Designing a minibinder against ribosomal protein uS7c

How does a small helical protein hold on to a surface where aromatic and aliphatic side chains lie among lysines and arginines? Covering nonpolar groups is generally favourable, but taking charged groups out of water is costly unless they find partners. This site on eukaryotic small ribosomal subunit protein uS7c poses that problem to an 85-residue minibinder.

Target sequence: MSRRGTAENKIQKSDPIYRNRVVNMLINHIMKHGKKALAYRIFYRALKRIQQKTGQKNPLHVLREAVLEVTPKIAVKARRVSGSIQQVPIEIKSAQGKALAIRWLLVASRKRPGQNMAFKLSSELVDAAKGRGDAIRKKEETKKMAEANRTRAHSR

Starting binder: DYEELFNQFIDEVEYVDDEDAEANRMMMELVDLLHNMSRAMSDGDEEAYEYYKRRYRKKIKKFAKLLKKRRKERKKRGGGKHHHQ

A model of the two together, with the target as the first chain:
């Protein structure tokens, strides 16, 4: 009765694990001063506004697509090389990449005009799922910086 | 279906007043139940999942009933405060 991997086990892990982890990470980045109820209200109201904007029954799909679109696979890290600080390309693991994407999405959301955080967050998520918005621009800037420094990839 | 239960919760949260301590407490209890259901699914613990799902189904009905009552109370007071619009 060993825990041998099967296709059925992977199907269950992919849906609930991904959505729950992304939601938890997003809530933690919204939350300020331990105000959990406020962070959850902002998040769920944003999901409702996504439904209204897109007509989709499942707003978590839009959230998932937005995070996937913004998630970087490569970035740069400052390292001391030959006595100077240089930007060196590094490969980013999936978990680290998703954390960056969520941070970029929230920063971009807060920069949007208006006072209603749920509206700002929903707008950024919808745009990001379509490959638009400030979070997407941040990801592309990071990718360009990594490309520009490819000849400096001396670490492994 | 976890997704259907989750979407039901989203619809109800729209009606939670920031100042309504009872409604916010019930909302957070439902959040905890959803988290536990999701964790049980991730762990493959079907028994725990069904336990939390049953508790969720009972509490979401009470939550919806409470929020419907709150909306009726606001209408009887002649359109109290509105968040915006």
């Amino acid at each position: 009765m060993s825990r041998r991997g099967t296709a059925e086990n992977k199907i269950q892990k992919s849906d609930p694990i991904y959505r729950n982890r992304v939601v938890n990470m997003l809530i933690n980045h919204i939350m300020k001063h331990g105000k959990k109820a406020l962070a959850y209200r902002i998040f769920y109201r944003a999901l409702k506004r996504i439904q209204q904007k897109t007509g989709q029954k499942n707003p978590l799909h839009v959230l998932r697509e937005a995070v996937l679109e913004v998630t970087p696979k490569i970035a740069v890290k400052a390292r001391r090389v030959s006595g100077s600080i240089q930007q060196v390309p590094i490969e980013i693991k999936s978990a680290q990449g998703k954390a960056l994407a969520i941070r970029w999405l929230l920063v971009a959301s807060r920069k949007r005009p208006g006072q209603n955080m749920a509206f700002k967050l929903s707008s950024e998520l919808v745009d990001a799922a379509k490959g638009r918005g400030d979070a997407i621009r941040k990801k592309e800037e990071t990718k360009k910086m990594a490309e520009a420094n490819r000849t400096r990839a001396h670490s492994r | 279906d976890y997704e259907e239960l989750f979407n039901q919760f989203i619809d109800e949260v729209e009606y939670v007043d920031d100042e309504d301590a009872e409604a916010n407490r019930m909302m957070m209890e439902l959040v905890d139940l959803l988290h536990n259901m999701s964790r049980a699914m991730s762990d493959g613990d079907e028994e725990a999942y069904e336990y939390y799902k049953r508790r969720y189904r009972k509490k979401i009905k009470k939550f919806a009933k409470l929020l419907k009552k709150r909306r009726k109370e606001r209408k009887k007071r002649g359109g109290g405060k509105h968040h915006h619009q």

All structures and outcomes here are computed predictions, not measurements. Each round mutates the binder and compares the variant with the working design, the best so far.

Round 1. Does N24W damage the interface?

Result: Yes, predicted binding suffers greatly. N24, on binder helix 2, hydrogen bonds to target R41, whereas the tryptophan variant cannot be placed reliably on the target. The bulky ring probably fits poorly and forfeits that bond.

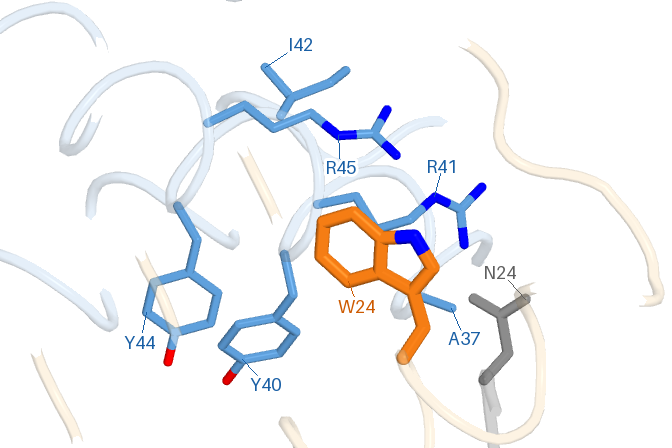
N24W overlaid on the earlier pose, with the old side chain gray, the new one orange and target residues, including A37, Y40 and R41, blue. Each close-up shows one of several predicted models, with close polar atoms joined by dashes; the discussion ignores those that don't recur across predictions.

Round 2. What is the verdict on I10Y?

Result: Unfavourable, with weaker predicted binding. I10, on helix 1, rests against target L47 and K48. Tyrosine keeps K48, reaches target Y44 and P59 and hydrogen bonds to Q51, but leaves L47. A compact aliphatic fit seems to matter more than extra reach.

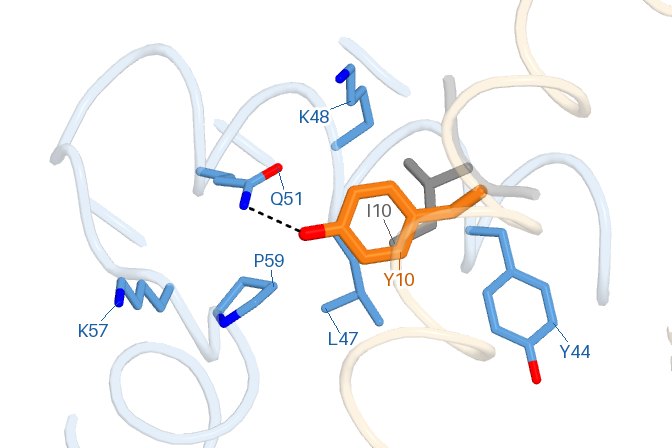
I10Y among target Y44, L47, K48, Q51 and P59.

Round 3. Up, down or flat: how does N24Q affect binding?

Result: Down, in the prediction. Glutamine touches target A37 but loses the hydrogen bond to R41. One extra methylene apparently moves the amide out of position.

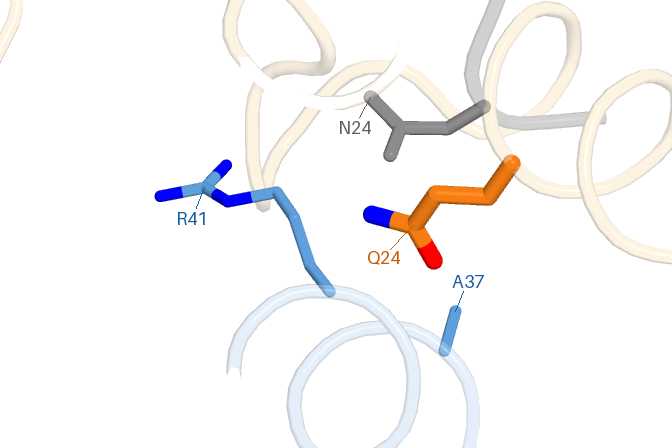
N24Q beside target A37 and R41.

Round 4. How does E3L rate as a modification?

Result: Highly beneficial to predicted binding, and it enters the working design. On helix 1, glutamate's hydrogen bond to target N58 gives way to leucine packing against K57 and N58 in a target loop. The pose shifts, with binder E14 gaining a salt bridge to target R49 and binder N24 meeting target A37. The gain may reflect both the packing and the repositioning.

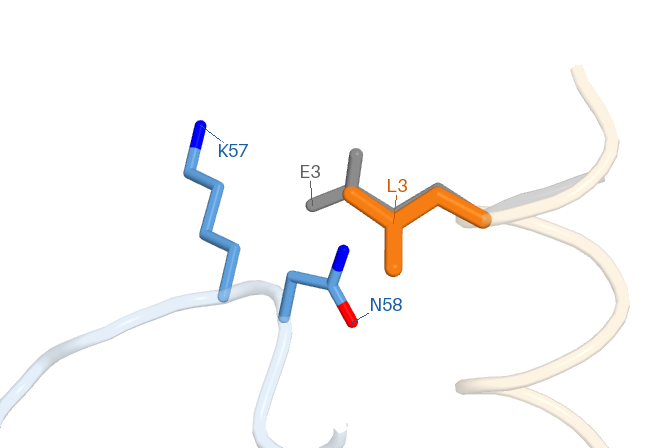
E3L near target K57 and N58, with the old binder overlaid on the new pose.

Round 5. Would passing over I10E with S38A mean missing a better binder?

Result: No, predicted binding declines sharply, and no dependable pose emerges. I10 lies against target Y44, L47 and K48, while S38 on helix 2 only grazes target I17, R19 and N20. Burying a charge at position 10 is the likelier cause, though neither mutation is tested alone.

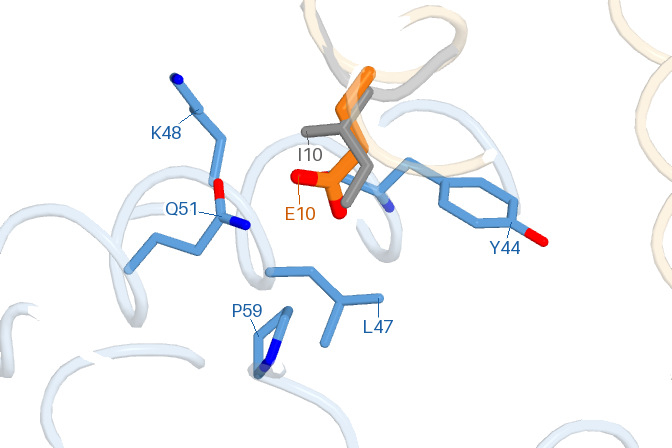
I10E overlaid on the earlier pose near target Y44, L47 and K48.

Round 6. Do D18E and N24F together harm the interface?

Result: Yes, modelled binding suffers badly, and the binder's placement becomes uncertain. Both original residues hold target R41, D18 by a salt bridge from the binder's loop and N24 by its hydrogen bond. Disturbing that arrangement is a plausible cause, but the blame cannot be divided.

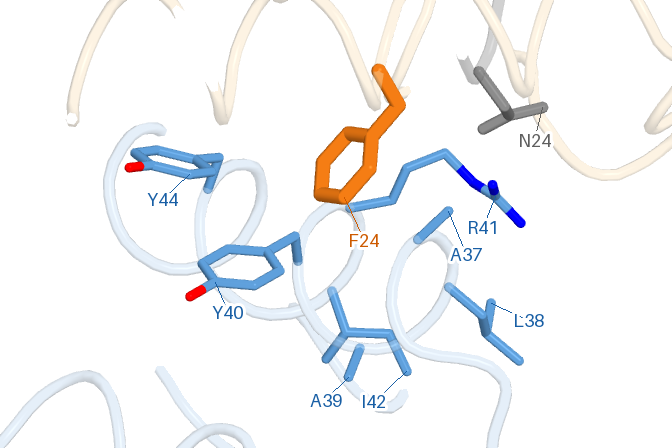
N24F overlaid on the earlier pose near target A37, Y40 and R41.

Round 7. What is the verdict on R39F?

Result: Neutral, with predicted binding about unchanged. Either side chain at this helix 2 position only brushes target N20. Binder L3 loses touch with target K57, and binder N24 with target A37, at no evident cost. R39 stays.

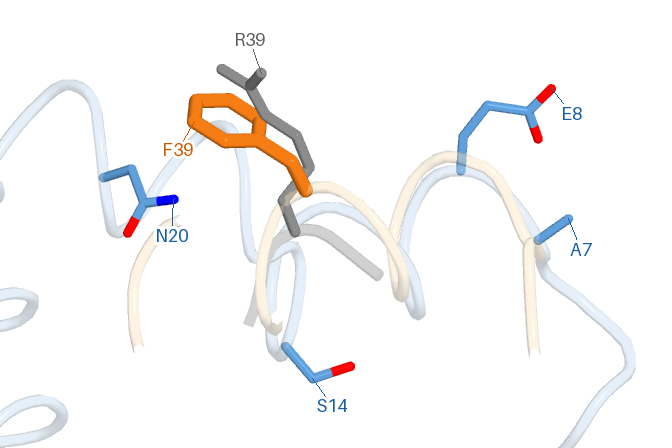
R39F with target A7, E8, S14 and N20.

Round 8. Does S42W send binding up, down or leave it flat?

Result: Flat, as computed. S42, on helix 2, touches target P16 and I17. Tryptophan adds target D15, and binder E14 settles against target K48. The extra coverage seems to offer little, and S42 stays.

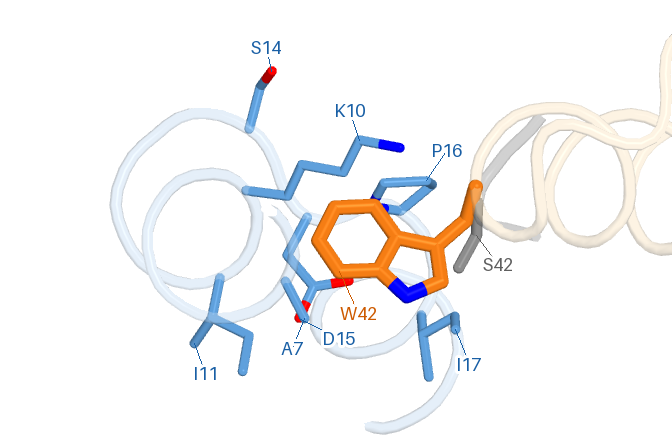
S42W near target D15, P16 and I17, with the old binder overlaid on the new pose.

Round 9. How would you rate V13R?

Result: Very harmful to predicted binding. V13, on helix 1, sits against target R41 and Y44, and the arginine variant finds no convincing pose. A long cation beside R41 probably brings both crowding and repulsion.

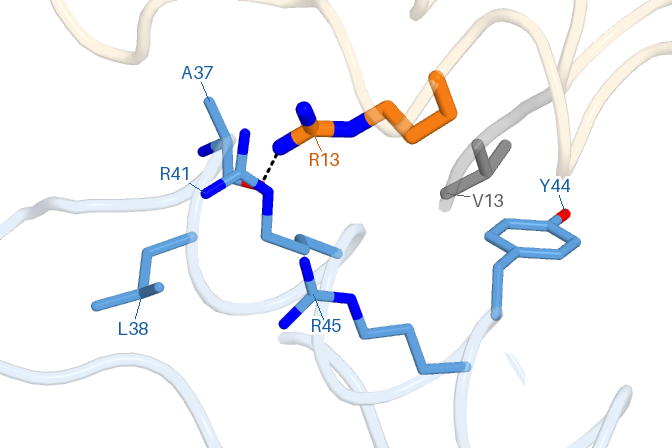
V13R near target R41, Y44 and R45.

Round 10. Would dropping the combination of L3E and M27Y cost us a better binder?

Result: No, expected binding falls steeply, leaving no trustworthy pose. L3E removes the leucine that meets target K57 and N58, while M27Y replaces a flexible helix 2 side chain lying on target A37 and R41. The starting binder has a defined pose despite E3, so the tyrosine probably adds harm of its own.

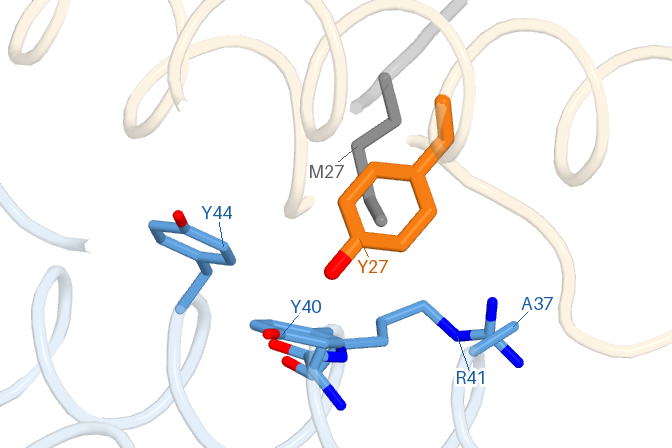
M27Y among target A37, Y40, R41 and Y44.

Round 11. Does Y15H with K75R damage the interface?

Result: No, the pair is predicted to benefit binding, and both mutations are kept. Neither position 15 on helix 1 nor position 75 on helix 3 touches the target consistently, before or after. Binder E14 gains packing against target K48 and binder N24 leaves target A37, but the contacts do not explain the improvement.

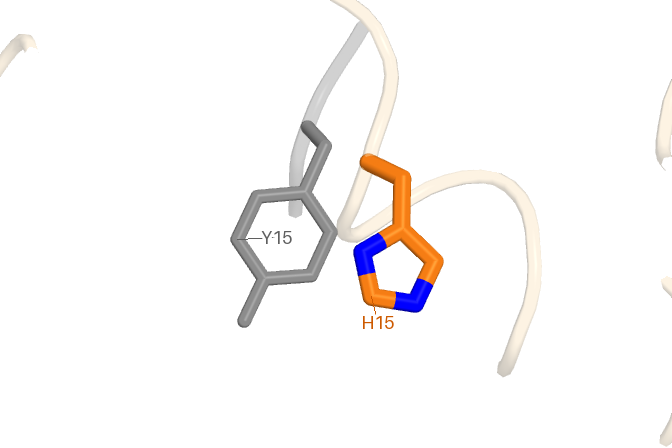
Y15H, with no target residue near enough to draw.

Round 12. What is the verdict on E14Q?

Result: Neutral, with similar modelled binding. This helix 1 residue loses its salt bridge to target R49 but still lies on K48 and now also on R45, while binder H35 meets target Y40. The new packing may offset the lost charge pair. E14 stays.

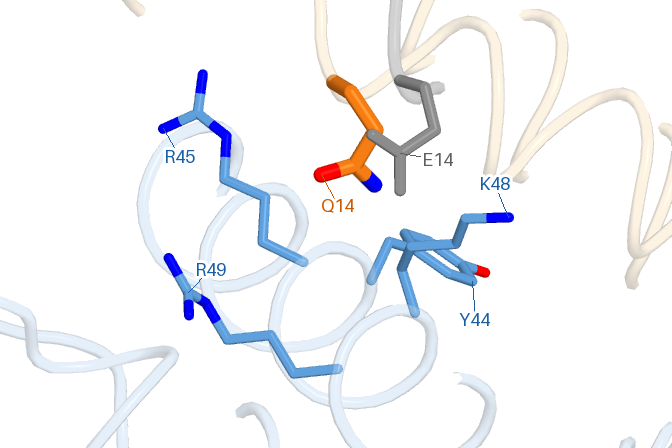
E14Q beside target R45, K48 and R49.

Round 13. Up, down or flat for F9L?

Result: Up, in the prediction, and L9 joins the working design. Both side chains contact target Y44 from helix 1, but with leucine, neighbouring I10 also reaches target Q51 and P59. The smaller residue may let the helix seat more closely.

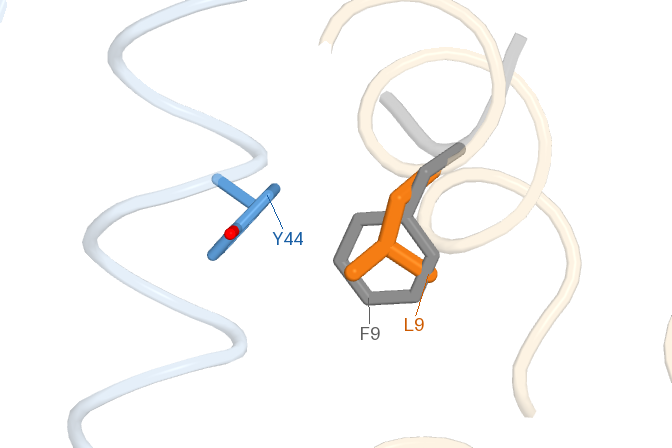
F9L beside target Y44.

Round 14. How does L9Y rate?

Result: Very harmful to expected binding. Leucine lies against target Y44, whereas the tyrosine variant has no reliable placement. Since phenylalanine is accommodated here, the added hydroxyl may crowd the site or be buried without a partner.

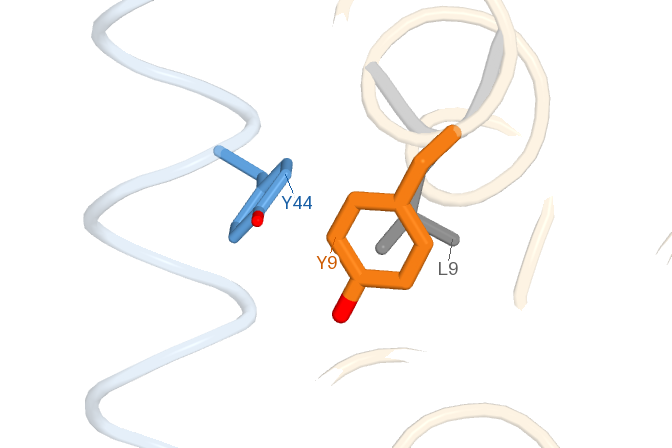
L9Y overlaid on the earlier pose beside target Y44.

Round 15. Would skipping Y2F mean missing a better binder?

Result: No, it is predicted to bind about the same. Without its hydroxyl, this ring at the start of helix 1 trades target R19 for I17, apparently an even exchange. Y2 stays.

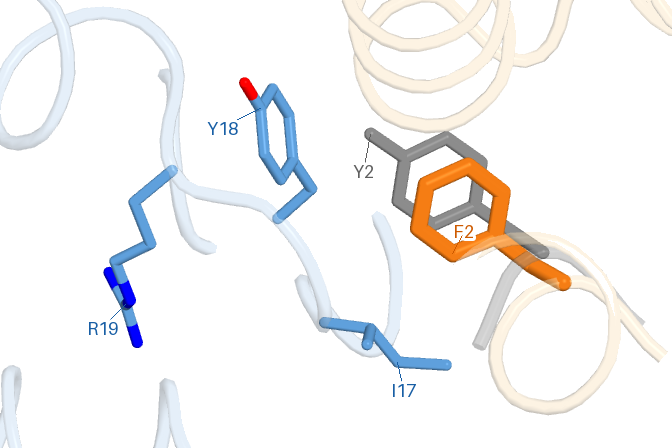
Y2F near target I17, Y18 and R19.

Round 16. Does F6I weaken the interface?

Result: No, predicted binding holds. F6, on helix 1, spans target Y44, L47 and L60, while isoleucine keeps only L60. Binder V31 also loses target Y44, but a new hydrogen bond from binder S38 to the backbone of target P16 may compensate. F6 stays.

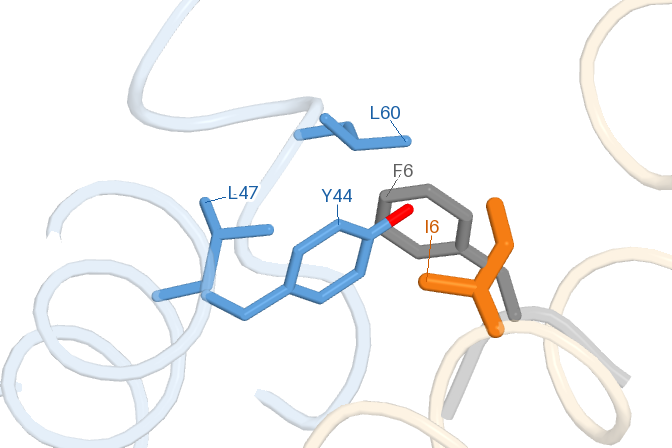
F6I with target Y44, L47 and L60.

The best design overall is the one from round 13, carrying E3L, F9L, Y15H and K75R. It is predicted to bind far better than the start, with a confidently modelled interface.

Final binder: DYLELFNQLIDEVEHVDDEDAEANRMMMELVDLLHNMSRAMSDGDEEAYEYYKRRYRKKIKKFAKLLKKRRKERRKRGGGKHHHQ

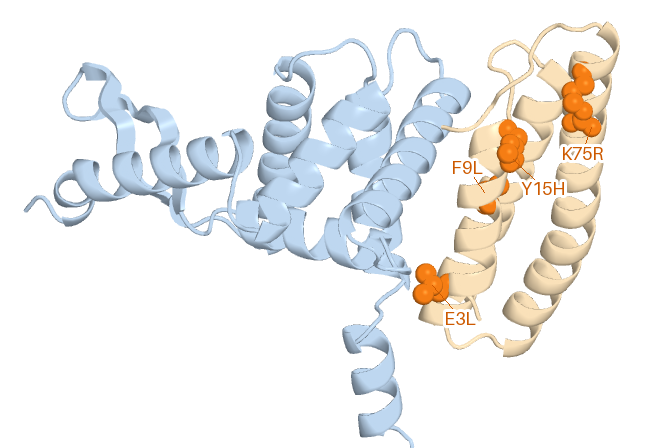
The final complex, with the target pale blue, the binder pale orange and side chains that differ from the start as orange spheres.

What does this target want? The predictions favour a nonpolar face on binder helix 1, with leucine at 3 beside target N58 and compact aliphatic residues at 9, 10 and 13 around target Y44. Position 6 accepts phenylalanine or isoleucine against target L60. On helix 2, M27, M28 and V31 cover the area around target A37 and Y40. H15 and R75 are favoured as a pair, for unclear reasons.

The best model also gives the target's cations partners: binder D11 for K48, binder D18 for R41 and R45, and the short amide of binder N24 for R41. The predictions argue against larger residues at 24, tyrosine at 9 or 10, arginine at 13 and, less directly, glutamate at 10 or tyrosine at 27. Aromatic bulk at 39 or 42 brings no predicted gain.